# Minibinder design against a Eubacterium DUF6933 protein

The target is a DUF6933 domain-containing protein from Eubacterium, and the sequence used may be a single domain of it.

Target sequence: MQIGITIPLQKFLKTSSPPYGPPENLFYCWEAHVIFFQGKETLVAVNASSRFAVVLWGMTAVDWAGYPELLKEGIALGLSGEGYTGEQVQDYFERAGRLSVTKTHGRRPVAGLNRAVERLFGLTADVDKTRKYQALHSRFANEERCSVAGFPNKGCPRGFLEEDMKRAGILKQKEI

The site combines helical residues (Ile7, Pro8, Lys11, Phe12, Val117, Phe121), strand residues (Val34, Ile35, Phe36, Glu41) and Gln38 in a loop. It is mostly hydrophobic.

The starting binder has 67 residues: SMAEVKKQYFDAMKDAKSEEELKKIIFFFFMMFGGKKSPDYKKIKKLFPQIDVSEVASEAEAALKEQ

In silico complex, binder last:
């Protein structure tokens, strides 16, 4: 699973520029960014294909040291929150492969990340201070009506994720 | 609102415990509200003369331009 980090996140972490990842289906790629949200450092990531968002609030120095694995855990929580089974979540990660930190995957996925961030700042609800993963804020971003490259119709990131899950064969297409 | 978000940033700047923490919050402010084009640029520069606010703003602008 490729985790593309934005230039602001790279500078915030004080790390060298990561490499480009190998060619990959954008469904197995994520764009990760850092914001200051409700008084704490916050990791925001979106799926590079569907724009499906994961919000991790209150990131500490220890959390940042292990952020790739922490984001993977957040993605698992986000998928479980959408009703995907443990087997489907595991199948997704098996197909996504080993974690790697890369450059971002293009202007379109990064634009999707920026829109998700704008959407988050529009929600006045307080974060859940007992959790790093923010289910309410993540869901708010994932229900935004939008257009995403690779999807012919308007929808929301949650719906685009479901289409990707069907295309990948993780979720069976319904017989009608 | 954006006014409430700006207030949160200014409150965090005033409460910063170090120059390093203050620089991070100023960087995040310019990422959100623009760098030297921010209407608050001169205000921040005046409030925190110990910080090279021009350099922090330039770093934020460079990072935004690359996205």

All structures and binding outcomes here are computed predictions, with no experimental measurements behind them. Each round makes one or more swaps in the working design, the best binder so far, and is compared with it.

## Round 1: Lys24Gly

The Lys24Gly variant is predicted to associate with the target less readily than the working design. In helix 2, the binder's Lys24 only grazes the target's Phe12 and Glu41. With glycine, no reliable pose emerges. Losing a positive charge near Glu41 may matter, as may glycine's tendency to loosen helices. The swap is dropped.

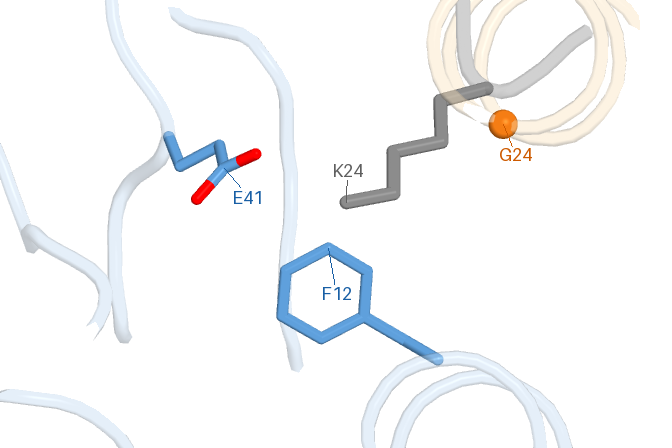
Lys24Gly near the target's Phe12 and Glu41, with the old side chain in gray, the new one in orange and target residues in blue. The close-ups each come from a single predicted structure, whose polar contacts are dashed; the text follows the consensus of the predictions, so the two can differ.

## Round 2: Ala63Tyr

Relative to the working design, Ala63Tyr is predicted to bind worse. The binder's Ala63, in helix 4, rests its methyl group against the target's Pro8. The tyrosine variant cannot be placed with confidence, perhaps because the ring needs more room than this spot offers. Alanine stays.

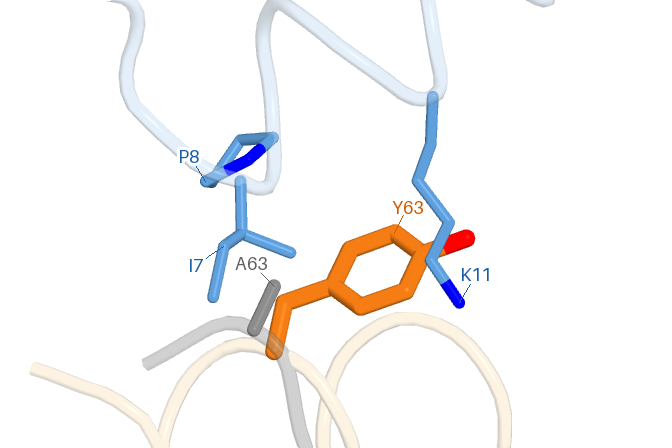
Ala63Tyr with the target's Ile7, Pro8 and Lys11.

## Round 3: Phe27Thr

Phe27Thr sends predicted binding sharply up. The binder's Phe27, in helix 2, hardly reaches the target's Pro8, and threonine makes no lasting contact. The gains lie elsewhere: the binder's Phe28 now packs against the target's Glu41, and its Gln67 hydrogen-bonds to the target's Thr104. Removing a poorly engaged ring may let the binder settle better. This becomes the working design.

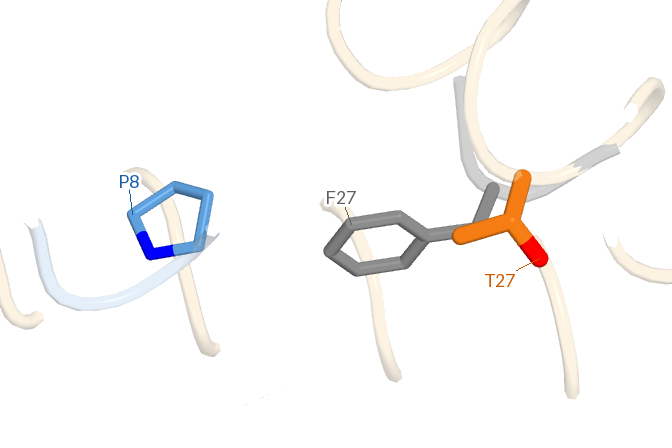
Phe27Thr beside the target's Pro8.

## Round 4: Met32Phe and Ala63Gln

Applied together, Met32Phe and Ala63Gln are predicted to be highly detrimental to binding. The binder's Met32, in helix 2, lies against the target's Phe121, and its Ala63 against Pro8. The variant has no dependable pose. Both swaps add bulk at existing contacts, but their effects cannot be separated, and neither is kept.

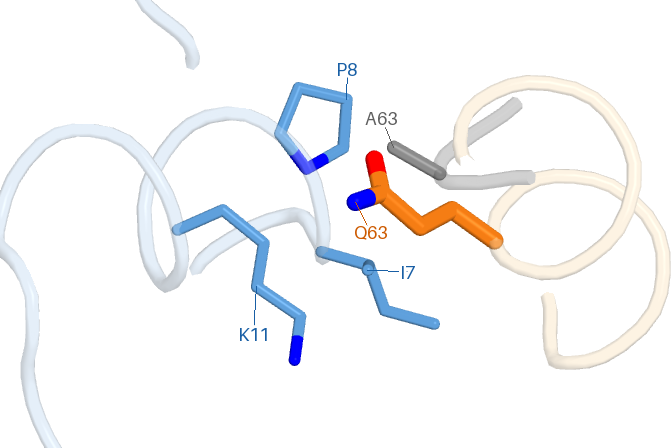
Ala63Gln with the target's Ile7, Pro8 and Lys11.

## Round 5: Thr27Trp

For Thr27Trp, the computed binding verdict is favorable. Where threonine has no stable contact, tryptophan packs against the target's Pro8 and Phe12. The binder's Gln67 gains a contact with Pro8 and loses its hydrogen bond to the target's Thr104.

Proline and phenylalanine both make good partners for a broad aromatic face. The original Phe27 therefore seems to have suffered from poor fit more than from size. Trp27 is carried forward.

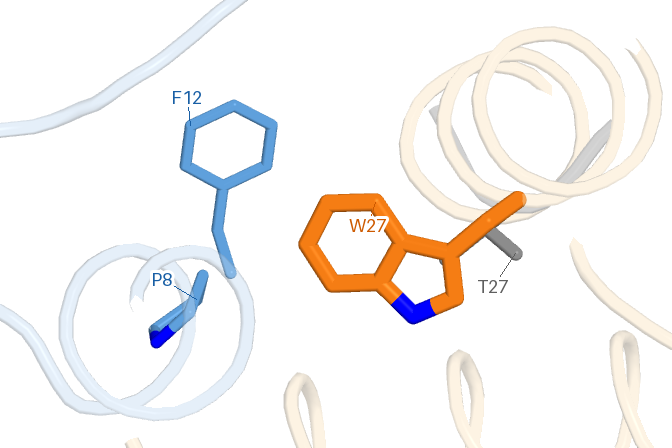
Thr27Trp with the target's Pro8 and Phe12.

## Round 6: Lys24Ser and Ala63Tyr

With Lys24Ser and Ala63Tyr, the binder is expected to associate far less readily. No trustworthy pose replaces the old one, in which Lys24 skims the target's Phe12 and Glu41 and Ala63 meets Pro8. Tyrosine is already unfavorable alone in round 2, so serine's share is unclear. Both swaps are discarded.

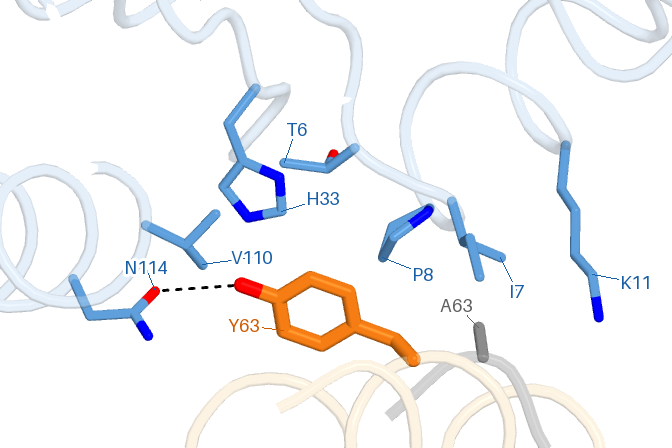
Ala63Tyr among target residues including Ile7, Pro8, Lys11 and His33.

## Round 7: Ala63Met

Ala63Met is predicted to bind much worse than the working design. Methionine keeps the contact with the target's Pro8 and adds Lys11, but its neighbors lose out. The binder's Glu66 gives up a salt bridge with Lys11, and its Gln67 loses both packing against the target's Thr6 and a hydrogen bond to the Ile7 backbone. The longer side chain seems to displace the end of helix 4, so it is not kept.

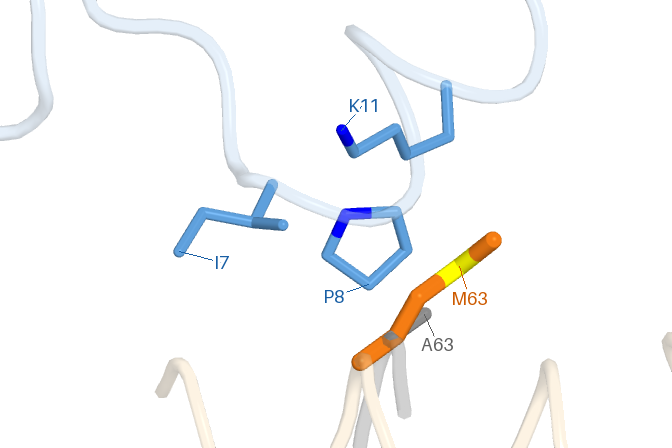
Ala63Met with the target's Ile7, Pro8 and Lys11.

## Round 8: Lys24Arg and Gln67Leu

Lys24Arg with Gln67Leu brings predicted binding down. Arginine forms a salt bridge with the target's Glu41. At the binder's C-terminus, leucine keeps the target's Thr6 and Pro8 and adds His33, but loses the packing and backbone hydrogen bond that glutamine makes with Ile7.

The binder's Trp27 also leaves the target's Phe12, and its Glu66 no longer pairs with Lys11. These losses may outweigh the new bridge, though neither swap can be blamed individually. The working design stands.

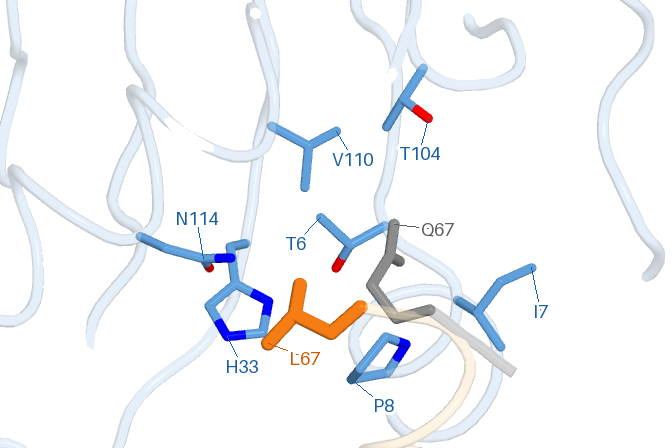
Gln67Leu among target residues including Thr6, Ile7, Pro8 and His33.

## Round 9: Ala63Tyr and Glu66Lys

Ala63Tyr and Glu66Lys together are predicted to harm binding severely. Tyrosine trades the target's Pro8 for Ile7 and Lys11, hydrogen-bonding to the latter. Lys66, in helix 4, still touches Ile7, but the charge reversal removes the salt bridge with Lys11.

The binder's Trp27 loses the target's Phe12, and its Gln67 loses Thr6 and the Ile7 backbone bond. Crowding and charge repulsion could both contribute. The pair is dropped.

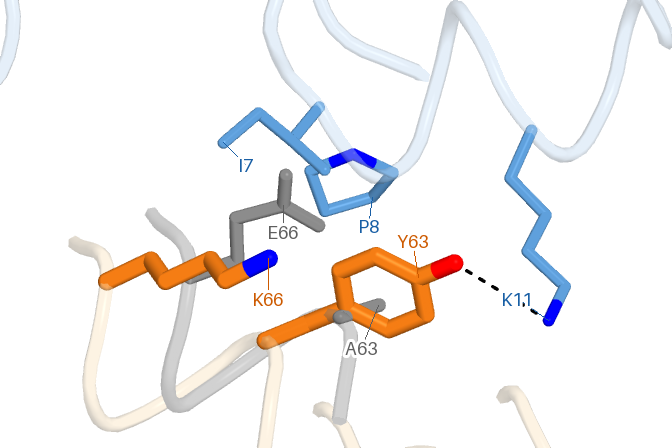
Ala63Tyr and Glu66Lys with the target's Ile7, Pro8 and Lys11.

## Round 10: Lys37Glu

For Lys37Glu, the predicted effect on binding is about neutral. Neither side chain at this binder loop position holds a contact with the target, which may be why reversing the charge matters so little. Lysine is retained.

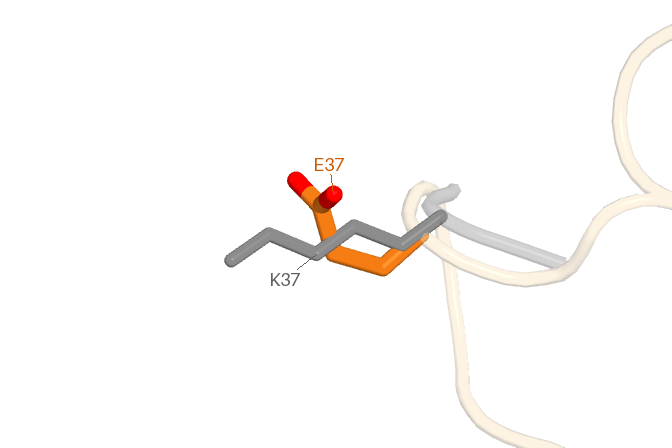
Lys37Glu, with no target residue close enough to draw.

## Round 11: Ala63Glu

The Ala63Glu variant is modelled as associating much less readily. Glutamate might seem a natural partner for the target's nearby Lys11, yet alanine's contact with Pro8 gives way to an uncertain pose. As with the other replacements here, size is a plausible cause. Alanine remains.

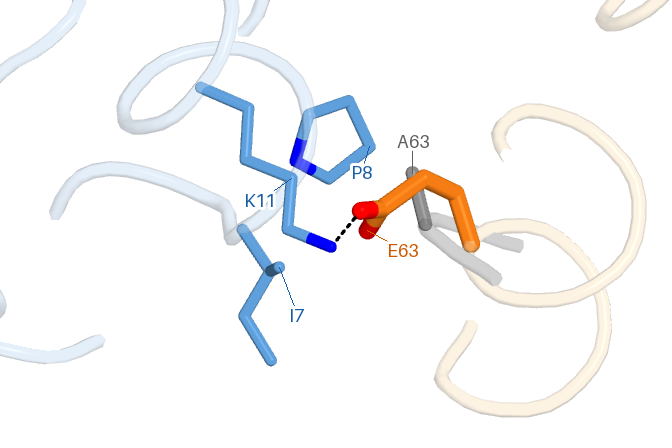
Ala63Glu with the target's Ile7, Pro8 and Lys11.

## Round 12: Phe28Pro

Compared with the working design, Phe28Pro is expected to bind far worse. From helix 2, the binder's Phe28 packs against the target's Phe12, Val34, Ile35, Phe36 and Glu41. Proline leaves no convincing pose. It removes the ring that spans these residues and probably distorts the helix too. The swap is rejected.

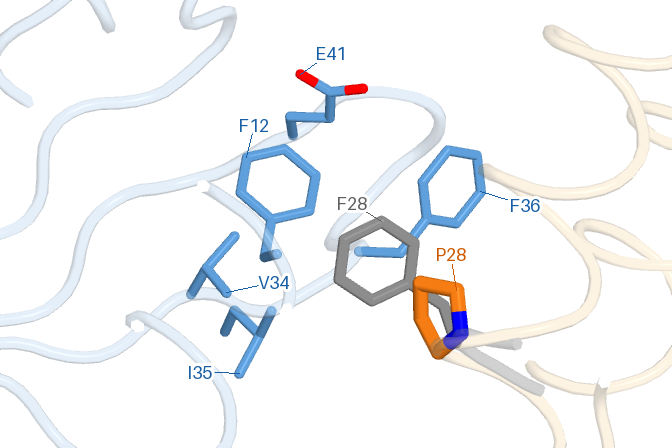
Phe28Pro laid onto the earlier design's pose, with the target's Phe12, Val34, Ile35, Phe36 and Glu41.

## Round 13: Ser18Thr and Ser38Leu

Ser18Thr with Ser38Leu moves predicted binding up. Both sit in binder loops, and neither position contacts the target consistently before or after. Elsewhere, the binder's Met32 gains packing against the target's Val117, while its Gln67 loses Thr6 and the Ile7 backbone bond. The contacts do not clearly explain the gain, and neither swap can take sole credit. Both enter the working design.

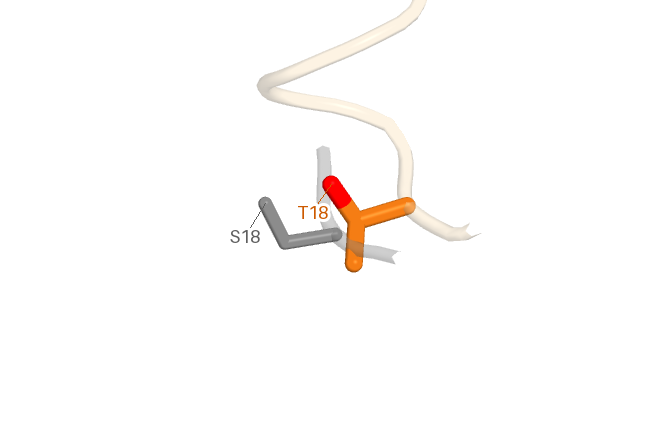
Ser18Thr, with no target residue near enough to show.

## Round 14: Ile25Pro

Applied to this binder, Ile25Pro is predicted to be strongly detrimental. Ile25, in helix 2, packs against the target's Phe36. Proline loses that contact, and the binder's Met32 comes away from the target's Val117. Lacking a backbone NH, proline may disturb the helix well beyond its own position. Isoleucine stays.

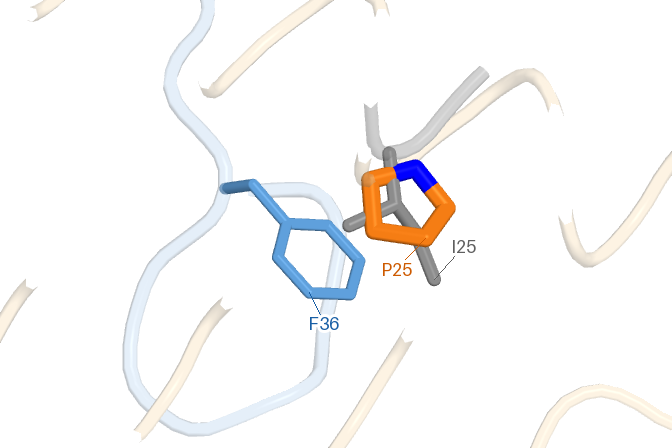
Ile25Pro beside the target's Phe36.

## Round 15: Phe28Val

For Phe28Val, the computed binding verdict is very unfavorable. Phenylalanine reaches both the target's Phe12 and its strand residues, whereas valine yields no reliable pose. Taken with the proline result, this suggests that a small hydrophobic side chain cannot fill the space. Phe28 is kept.

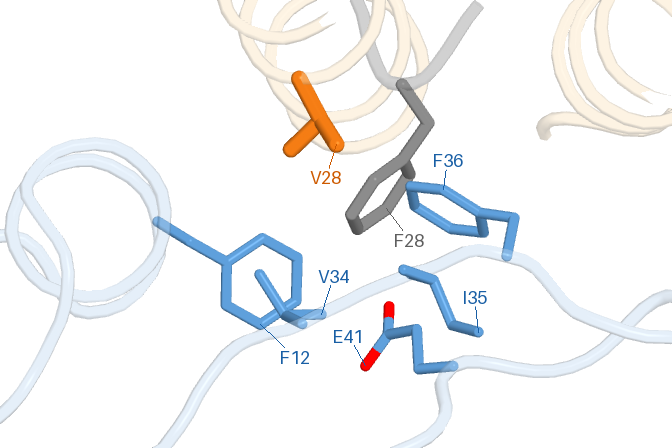
Phe28Val with the target's Phe12, Val34, Ile35, Phe36 and Glu41.

## Round 16: Glu66Trp

The Glu66Trp variant is predicted to associate far less readily. Glutamate packs against the target's Ile7 and forms a salt bridge with Lys11, while tryptophan only brushes Ile7. The binder's Gln67 also loses Ile7, and its Met32 loses the target's Val117. As in round 9, giving up the acid appears costly, and the swap is discarded.

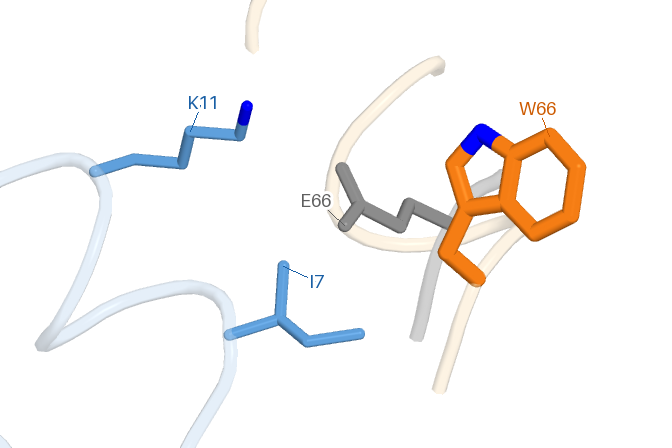
Glu66Trp with the target's Ile7 and Lys11.

## Round 17: Gln8Tyr and Met31Phe

Relative to the working design, Gln8Tyr with Met31Phe is predicted to bind much worse. The binder's Gln8, in helix 1, just reaches the target's Gln38, and its Met31, in helix 2, packs against Pro8. The variant's placement is uncertain. Either rigid ring could crowd the interface, but neither is tested alone. Both are dropped.

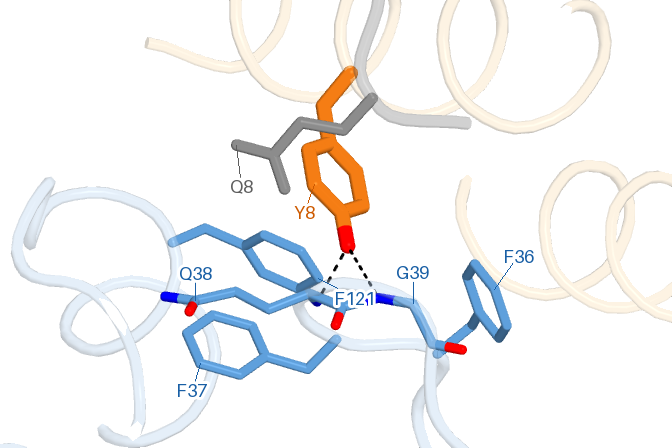
Gln8Tyr among target residues including Phe36, Gln38 and Phe121.

## The resulting design

The best design overall comes from round 13 and differs from the start by Ser18Thr, Phe27Trp and Ser38Leu. It is predicted to bind far better than the starting binder, with a confidently modelled interface.

Final sequence: SMAEVKKQYFDAMKDAKTEEELKKIIWFFFMMFGGKKLPDYKKIKKLFPQIDVSEVASEAEAALKEQ

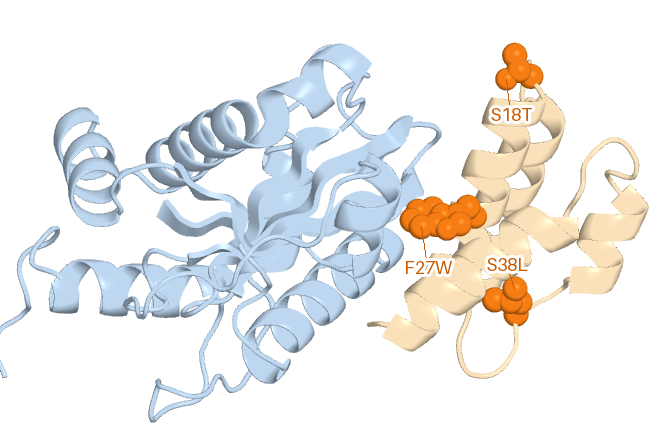
The whole final complex, with the target in pale blue, the binder in pale orange and side chains that differ from the start as orange spheres.

## What this target wants from a binder

The predictions favor a hydrophobic face on helix 2, centered on a large aromatic at position 28 that spans the target's Phe12 and Val34 to Phe36. Tryptophan is the best residue tried at 27, covering the target's Pro8 and Phe12. Alongside these, the binder's Ile25 meets Phe36, Met31 meets Pro8, and Met32 meets Val117 and Phe121.

Helix 1 adds contacts that no swap tests directly. Its Val5 touches the target's Phe121, its Tyr9 and Ala12 pack against Phe36, and Tyr9 also hydrogen-bonds to the Phe36 backbone.

Around this core, the models favor complementary charges: the binder's Lys24 pairs with the target's Glu41 in the final complex, and its Glu66 with Lys11. The binder's Gln67 rests against the target's Ile7 and Pro8.

The predictions argue against enlarging the binder's Ala63, shrinking Phe28, replacing the acid at 66, or putting proline or glycine at the helix 2 positions tried. A new contact is not enough when, as in rounds 7 to 9, established ones are lost with it.